A nanobody against a RelE/StbE family toxin

A phenylalanine projects from a strand of the target, flanked by polar strand residues on one side and by helices on the other. It marks the site that a nanobody is modelled to cover on this protein, a RelE/StbE family mRNA interferase toxin from a type II toxin-antitoxin system of the Microgenomates group.

Target sequence: MKKYSIFFSSTARKHFESIDARYKRLISRAIESLIEDPHIGVPLRGELRGLWKLRVSHYRIVYEIYELEIRVYVIDINHRKDVYR

Starting nanobody: DVQLVESGGGSVQAGGSLRLSCAASGRTSSALTMAWFRQAPGKEREFVVAIGFILGRRSYADSVKGRFTISVDNAKDTVYLQMNSLKPEDTAVYYCAASDAVTVDAADMDYWGLGTQVTVSS

The predicted pose of the binder on its target:
Amino acid sequence: MKKYSIFFSSTARKHFESIDARYKRLISRAIESLIEDPHIGVPLRGELRGLWKLRVSHYRIVYEIYELEIRVYVIDINHRKDVYR
Amino acid sequence: DVQLVESGGGSVQAGGSLRLSCAASGRTSSALTMAWFRQAPGKEREFVVAIGFILGRRSYADSVKGRFTISVDNAKDTVYLQMNSLKPEDTAVYYCAASDAVTVDAADMDYWGLGTQVTVSS
């Protein structure tokens, strides 16, 4: 079975570390789901083509999939409300 | 600027036990994975076990499940590998490794120890 390696940008690590413990647990489980299958998210379009998102409660995980290398790069984890600015 | 130092290797009869230690120095507190790999003569380095620090998830190679247990002492920045019911095929150099990623792939490990020899005779 393929097990993806999950890498994190410095932005994603910083944002994840600042999240409330309640939501941190939910986001951690979602990250573990990406290890098994990163295609459970939704591919982004337009200027963000090539990126994926996975919604977790009030947050989203933005990431890129490298199929041949079996790697996922988490670009950011941010609060959905910040996106509506 | 992370150094990993393994200890606890040695020779043991089949069916015996050994406990390996991996002491981390430097800034391993940011690591997301610590793992053990092994390499037998003439073979490729293979995954043995890992622990991820986001959820405390442990992953074991099928060949060692039920016989090997990984544990961590966060106060000492030390990872242990308890090896029970050892077999001659467990003979190898055992390496401690760490990664800033969540991974079990040797290619994605950022830091490696120098290794400790484990020899299991029949």

Numbering is sequential along each chain and follows no antibody scheme. Nothing here is measured in a laboratory: both the structures and the effects of the substitutions are computed.

The first design changes S to L at position 30, L to S at position 55 and D to Q at position 108. Binder S30, in CDR1, hydrogen bonds through its backbone to target R13, and L55, in CDR2, rests on target S28 and E32. D108, in CDR3, hydrogen bonds to target S5, lies against F7 and forms a salt bridge with R71. The design ranks lower than the start. The backbone bond survives and S55 hydrogen bonds to target E32, but Q108 retains only target F7. Its lost polar contacts are a plausible cost, though the effects cannot be separated.

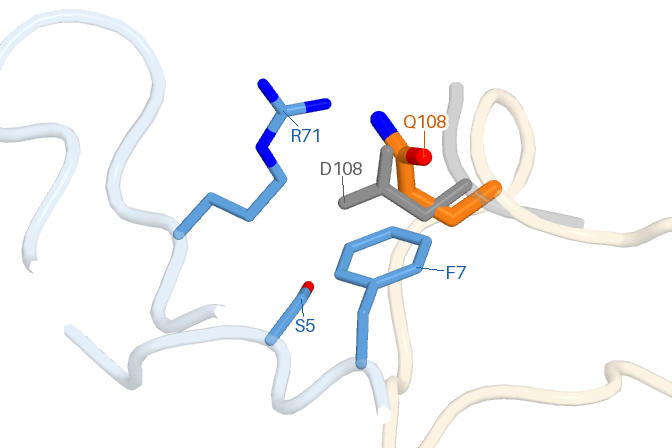
D to Q at position 108 beside target S5, F7 and R71, with the old side chain gray, the new one orange and target residues blue. Here and below, any dashes link polar atoms that lie close in one sampled model; the text counts only contacts that most of the models share.

Again from the start, R goes to L at position 57. This CDR2 arginine lies against target E32 and pairs with E36, close to the like charge of target K3. The variant is predicted to bind worse. It cannot be placed reliably on the target, but the result suggests that attraction to the acidic helix outweighs any repulsion from the lysine.

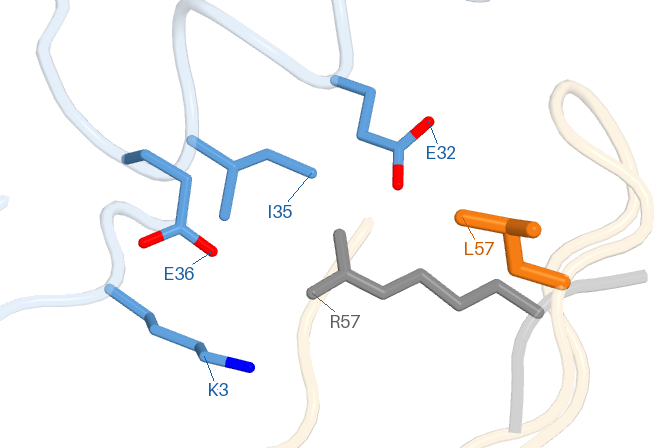
R to L at position 57, with target K3, E32, I35 and E36.

D to E at position 108 lengthens the side chain that meets target S5, F7 and R71, while keeping its charge. The design ranks far lower, and its placement is uncertain. Charge alone is apparently insufficient, and the reach of aspartate may be what lets it engage serine and arginine together.

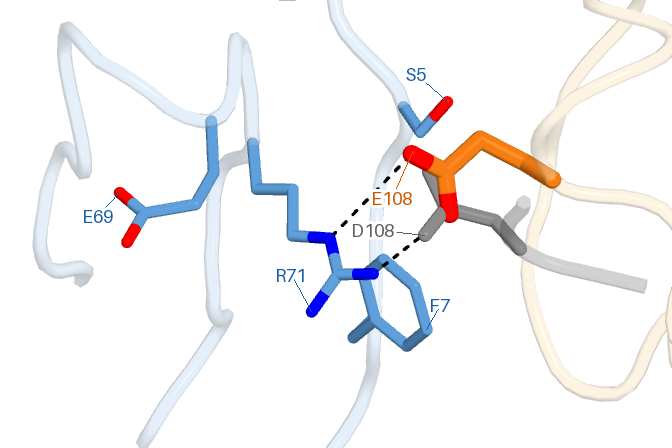
D to E at position 108, with target S5, F7, E69 and R71.

The next design combines S to Q at position 30, L to F at position 32 and D to P at position 100. All lie near target R13: binder S30 bonds to it, L32 sits against it and target F8, and D100 in CDR3 just brushes it. Together the substitutions are predicted to be harmful. No dependable complex emerges to show which is responsible.

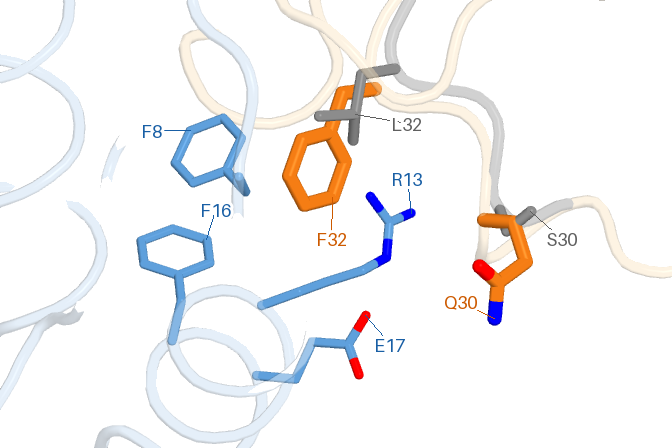
L to F at position 32 and S to Q at position 30, with target F8, R13, F16 and E17.

Taken alone, L to F at position 32 enlarges the CDR1 side chain resting on target F8 and R13. This design ranks lower. The ring keeps both partners, and binder D100 gains a backbone hydrogen bond to target R13, so the contacts do not explain the decline.

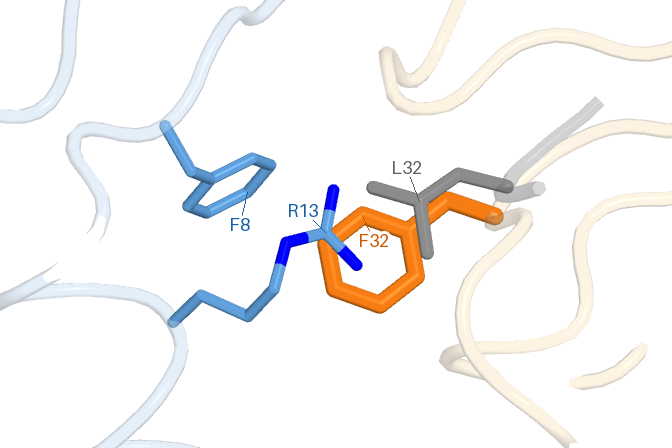
L to F at position 32, with target F8 and R13.

D to W at position 100 puts a bulky ring where a small acid grazes target R13. Predicted binding is far worse, with no settled orientation for the nanobody. Tryptophan may crowd the loop, or the aspartate may contribute more through charge or loop shape than its slight contact suggests.

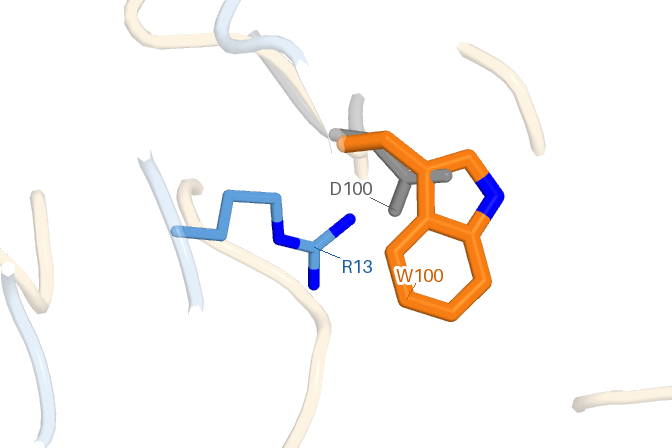
D to W at position 100, with target R13.

Another design pairs L to D at position 32 with D to K at position 100, replacing the leucine on target F8 and R13 and the acid at the edge of that arginine. It ranks lower, and the start remains the running best. The modelled complex is unreliable, but a lost hydrophobic contact and a positive charge near target R13 could each do harm.

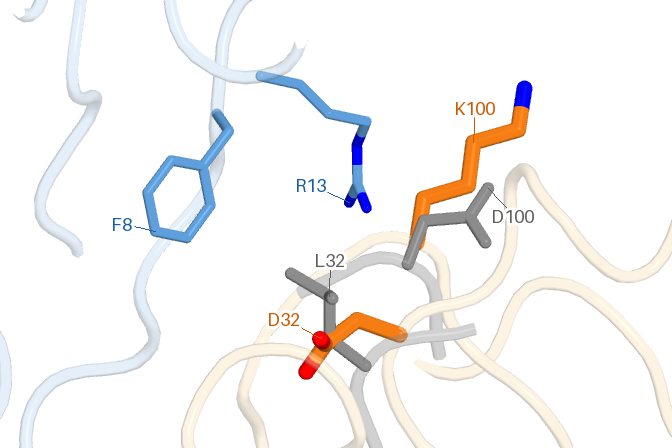
L to D at position 32 and D to K at position 100, with target F8 and R13.

In CDR2, I to L at position 54 moves a methyl branch on the side chain that touches target F8 and F16. The design is predicted to bind far better and becomes the running best. L54 lies against target F16 and I31, while binder D100 gains a backbone hydrogen bond to target R13. A side chain without a branch next to the backbone probably settles more easily into this hydrophobic patch.

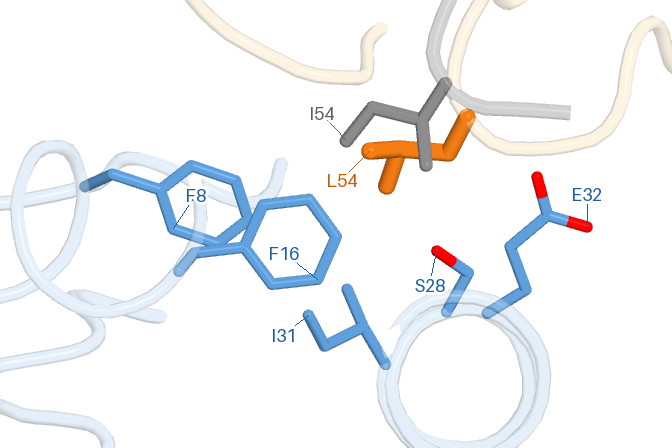
I to L at position 54, with target F8, F16, S28, I31 and E32.

With L54 carried forward, R goes to Y at position 57, where the arginine now only skims target E32. The result ranks far lower. Tyrosine makes equally little contact, and binder D100 loses its bond to target R13. The local contacts explain little, but leucine also lowers the ranking here, which suggests that positive charge near the acidic helix matters.

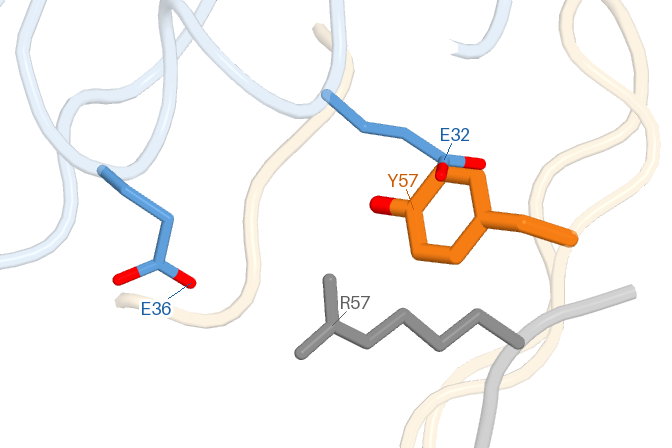
R to Y at position 57, with target E32 and E36.

The following design changes A to L at position 31, G to F at position 52 and A to G at position 107, one in each CDR. Binder A31 and G52 have no consistent target contact, and A107 barely reaches target R71. The set is predicted to be helpful, and all three enter the running best. F52 lightly touches target E32 and I35, L31 and G107 add no contacts, and binder V104 now leans on target K3. The gain may come from altered loop shape, but cannot be assigned to one substitution.

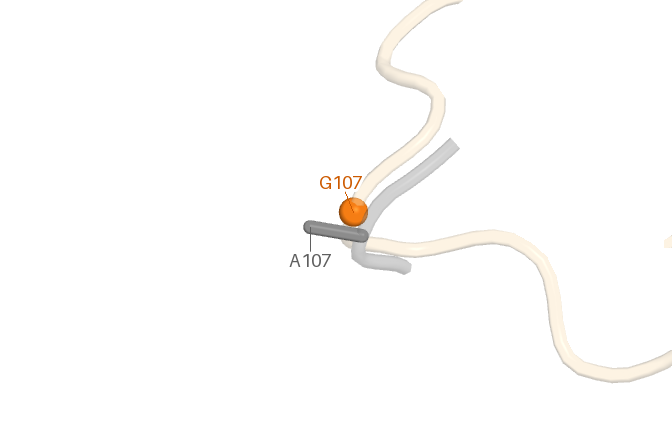
A to G at position 107, with no target residue near enough to be drawn.

Next come L to W at position 55, V to Q at position 102 and T to Q at position 103. Binder L55 covers target S28, R29 and E32. In CDR3, V102 pairs backbone to backbone with target I6 and touches I6 and I35, while T103 hydrogen bonds to target S5. The design ranks far lower and yields no trustworthy placement. Larger side chains may not fit along the helix and strand, and glutamine seems a poor partner for the isoleucines.

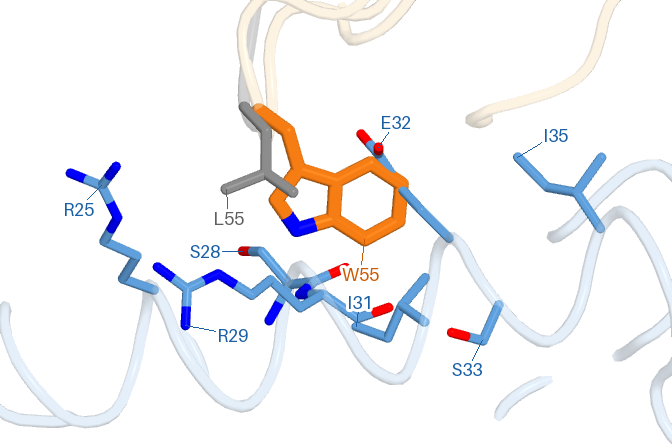
L to W at position 55, laid onto the earlier design's pose, with target residues including S28, R29, I31 and E32.

A further design takes F to Y at position 52, D to N at position 100 and V to E at position 102. Beforehand, F52 grazes target E32 and I35, D100 bonds to target R13, and V102 nestles against target I6 and I35. Binding is predicted to be far worse. Y52 rests on target I35, but N100 loses the bond to the arginine. E102 keeps its backbone pairing while trading the isoleucine packing for target F8. A charge in these nonpolar surroundings is one likely penalty.

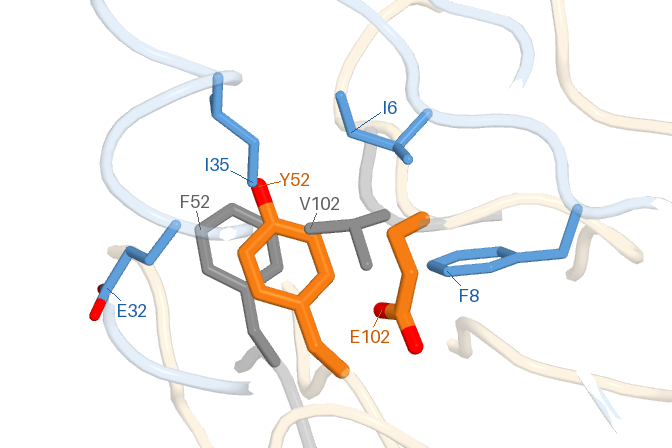
V to E at position 102 and F to Y at position 52, with target I6, F8, E32 and I35.

L to M at position 54 arrives with D to N at position 105. At this stage binder L54 rests on target F16, and D105 in CDR3 hardly touches target S5. The pair ranks higher and is carried into the running best. M54 spans target F8 and F16, and N105 hydrogen bonds to target S5 and the backbone of K3. Binder L55 shifts from target R29 and E32 to I31 and gains a backbone hydrogen bond to S28. Methionine's flexibility and the amide's ability to donate hydrogen bonds may both contribute.

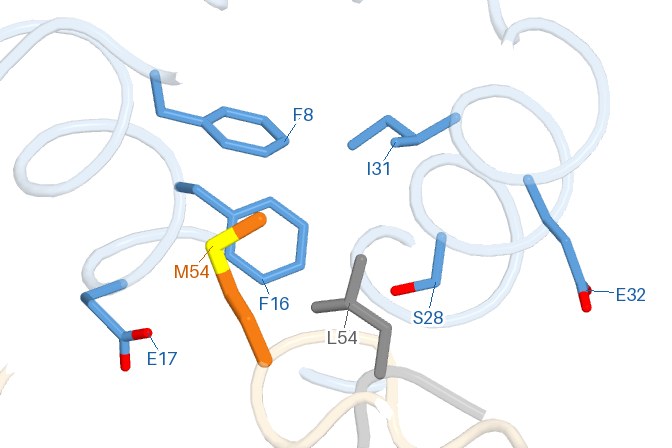
L to M at position 54, with target residues including F8, F16 and I31.

On this background, L goes to D at position 32 and L to Q at position 55. The former leucine contacts target F8 and R13, the latter target S28 and I31. The design is predicted to bind far worse. D32 forms a salt bridge with target R13 but leaves F8, and Q55 keeps only its packing against target S28. The new ion pair apparently cannot repay the lost nonpolar contact.

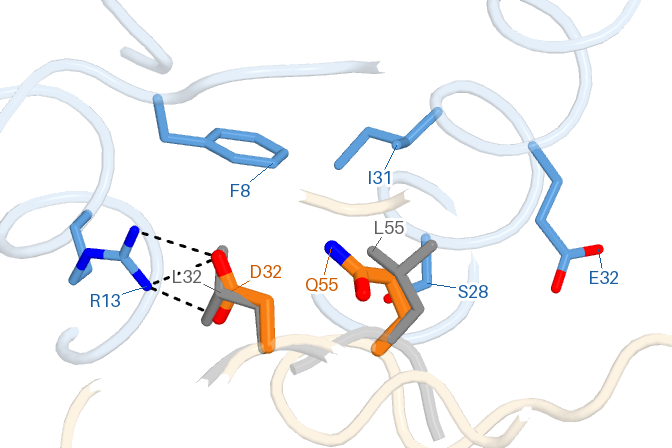
L to Q at position 55 and L to D at position 32, with target F8, R13, S28, I31 and E32.

Another combination is L to Y at position 31, L to V at position 55 and N to G at position 105. Binder L31 has no regular target partner, L55 meets target S28 and I31, and N105 bonds to target K3 and S5. It ranks far lower. V55 keeps the packing without the backbone bond, neither Y31 nor G105 holds a contact, and binder R57 slips off target S28 and R29. The missing hydrogen bonds are a likely cause.

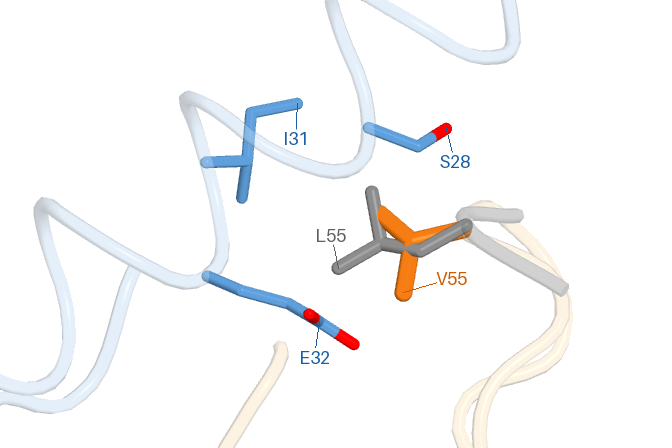
L to V at position 55, with target S28, I31 and E32.

L to Q at position 32 and T to Q at position 103 replace the leucine on target F8 and R13 and the threonine on target S5. The substitutions are predicted to be harmful. Q32 loses steady contact, and binder S30 no longer bonds to target R13. Q103 still hydrogen bonds to target S5, but binder N105 and D108 do not, suggesting that the longer side chain disturbs its neighbours.

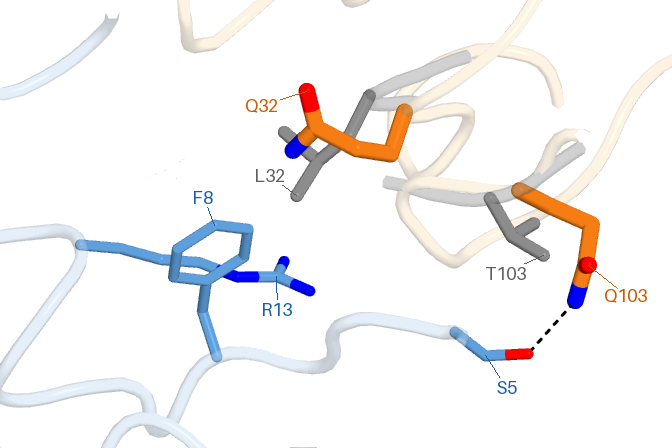
L to Q at position 32 and T to Q at position 103, with target S5, F8 and R13.

L to D at position 32 is then paired with F to W at position 53. The leucine lies on target F8 and R13, whereas the CDR2 phenylalanine has no lasting target contact. This design ranks lower. W53 finds no partner either, and D32 pairs with target R13, but the F8 packing and the backbone bond from binder S30 disappear, probably outweighing that gain.

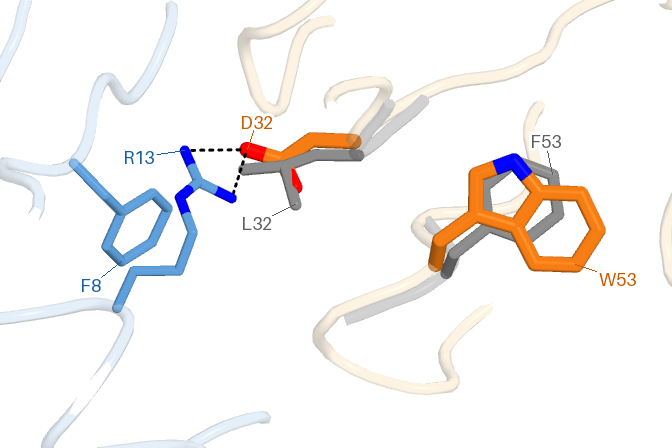
L to D at position 32 and F to W at position 53, with target F8 and R13.

Within CDR1, S to G at position 30 joins L to D at position 32, altering the serine bonded to target R13 and the leucine beside target F8 and R13. The variant is predicted to bind worse. The salt bridge forms again, but G30 makes no stable contact and D32 does not pack against target F8. Every design with aspartate here ranks lower, which points to a preference for leucine, although aspartate is never tested alone.

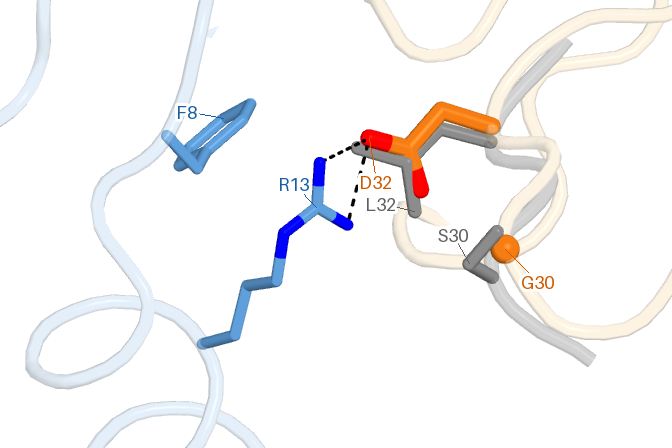
L to D at position 32 and S to G at position 30, with target F8 and R13.

The best design overall carries L31, F52, M54, N105 and G107. It ranks far higher than the start, and its interface is predicted with confidence.

Final nanobody: DVQLVESGGGSVQAGGSLRLSCAASGRTSSLLTMAWFRQAPGKEREFVVAIFFMLGRRSYADSVKGRFTISVDNAKDTVYLQMNSLKPEDTAVYYCAASDAVTVNAGDMDYWGLGTQVTVSS

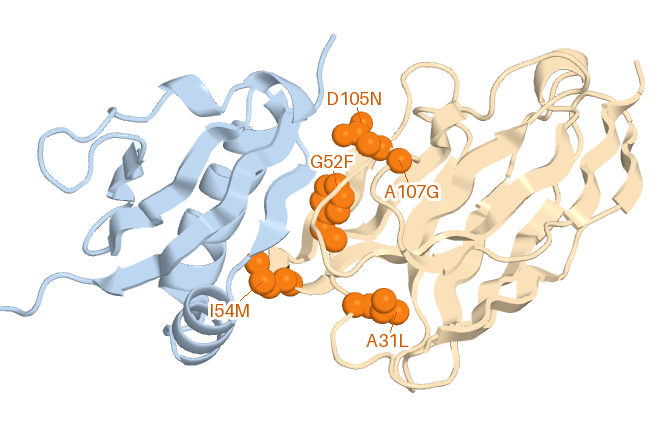
The whole final complex, with the target pale blue, the binder pale orange and the side chains that differ from the start as orange spheres.

Against this target, the predictions favor nonpolar side chains over the patch formed by F8, F16, I31 and I35. On the binder, that means leucine at 32 and 55, valine at 102, and leucine or methionine in preference to isoleucine at 54. Phenylalanine at 52 adds packing, though neither it nor the methionine is tested alone.

Along the target's strand, they favor backbone pairing between binder position 102 and target I6, with short polar side chains around target S5: threonine at 103, asparagine at 105 and aspartate at 108, which also pairs with target R71. Arginine at binder position 57 suits the acidic helix, and the backbone at 30 holds target R13. They disfavor trading hydrophobic packing for polar groups, even when a salt bridge results, as well as removing the charge at 57, lengthening the side chain at 108, or placing a large ring at 32 or 100.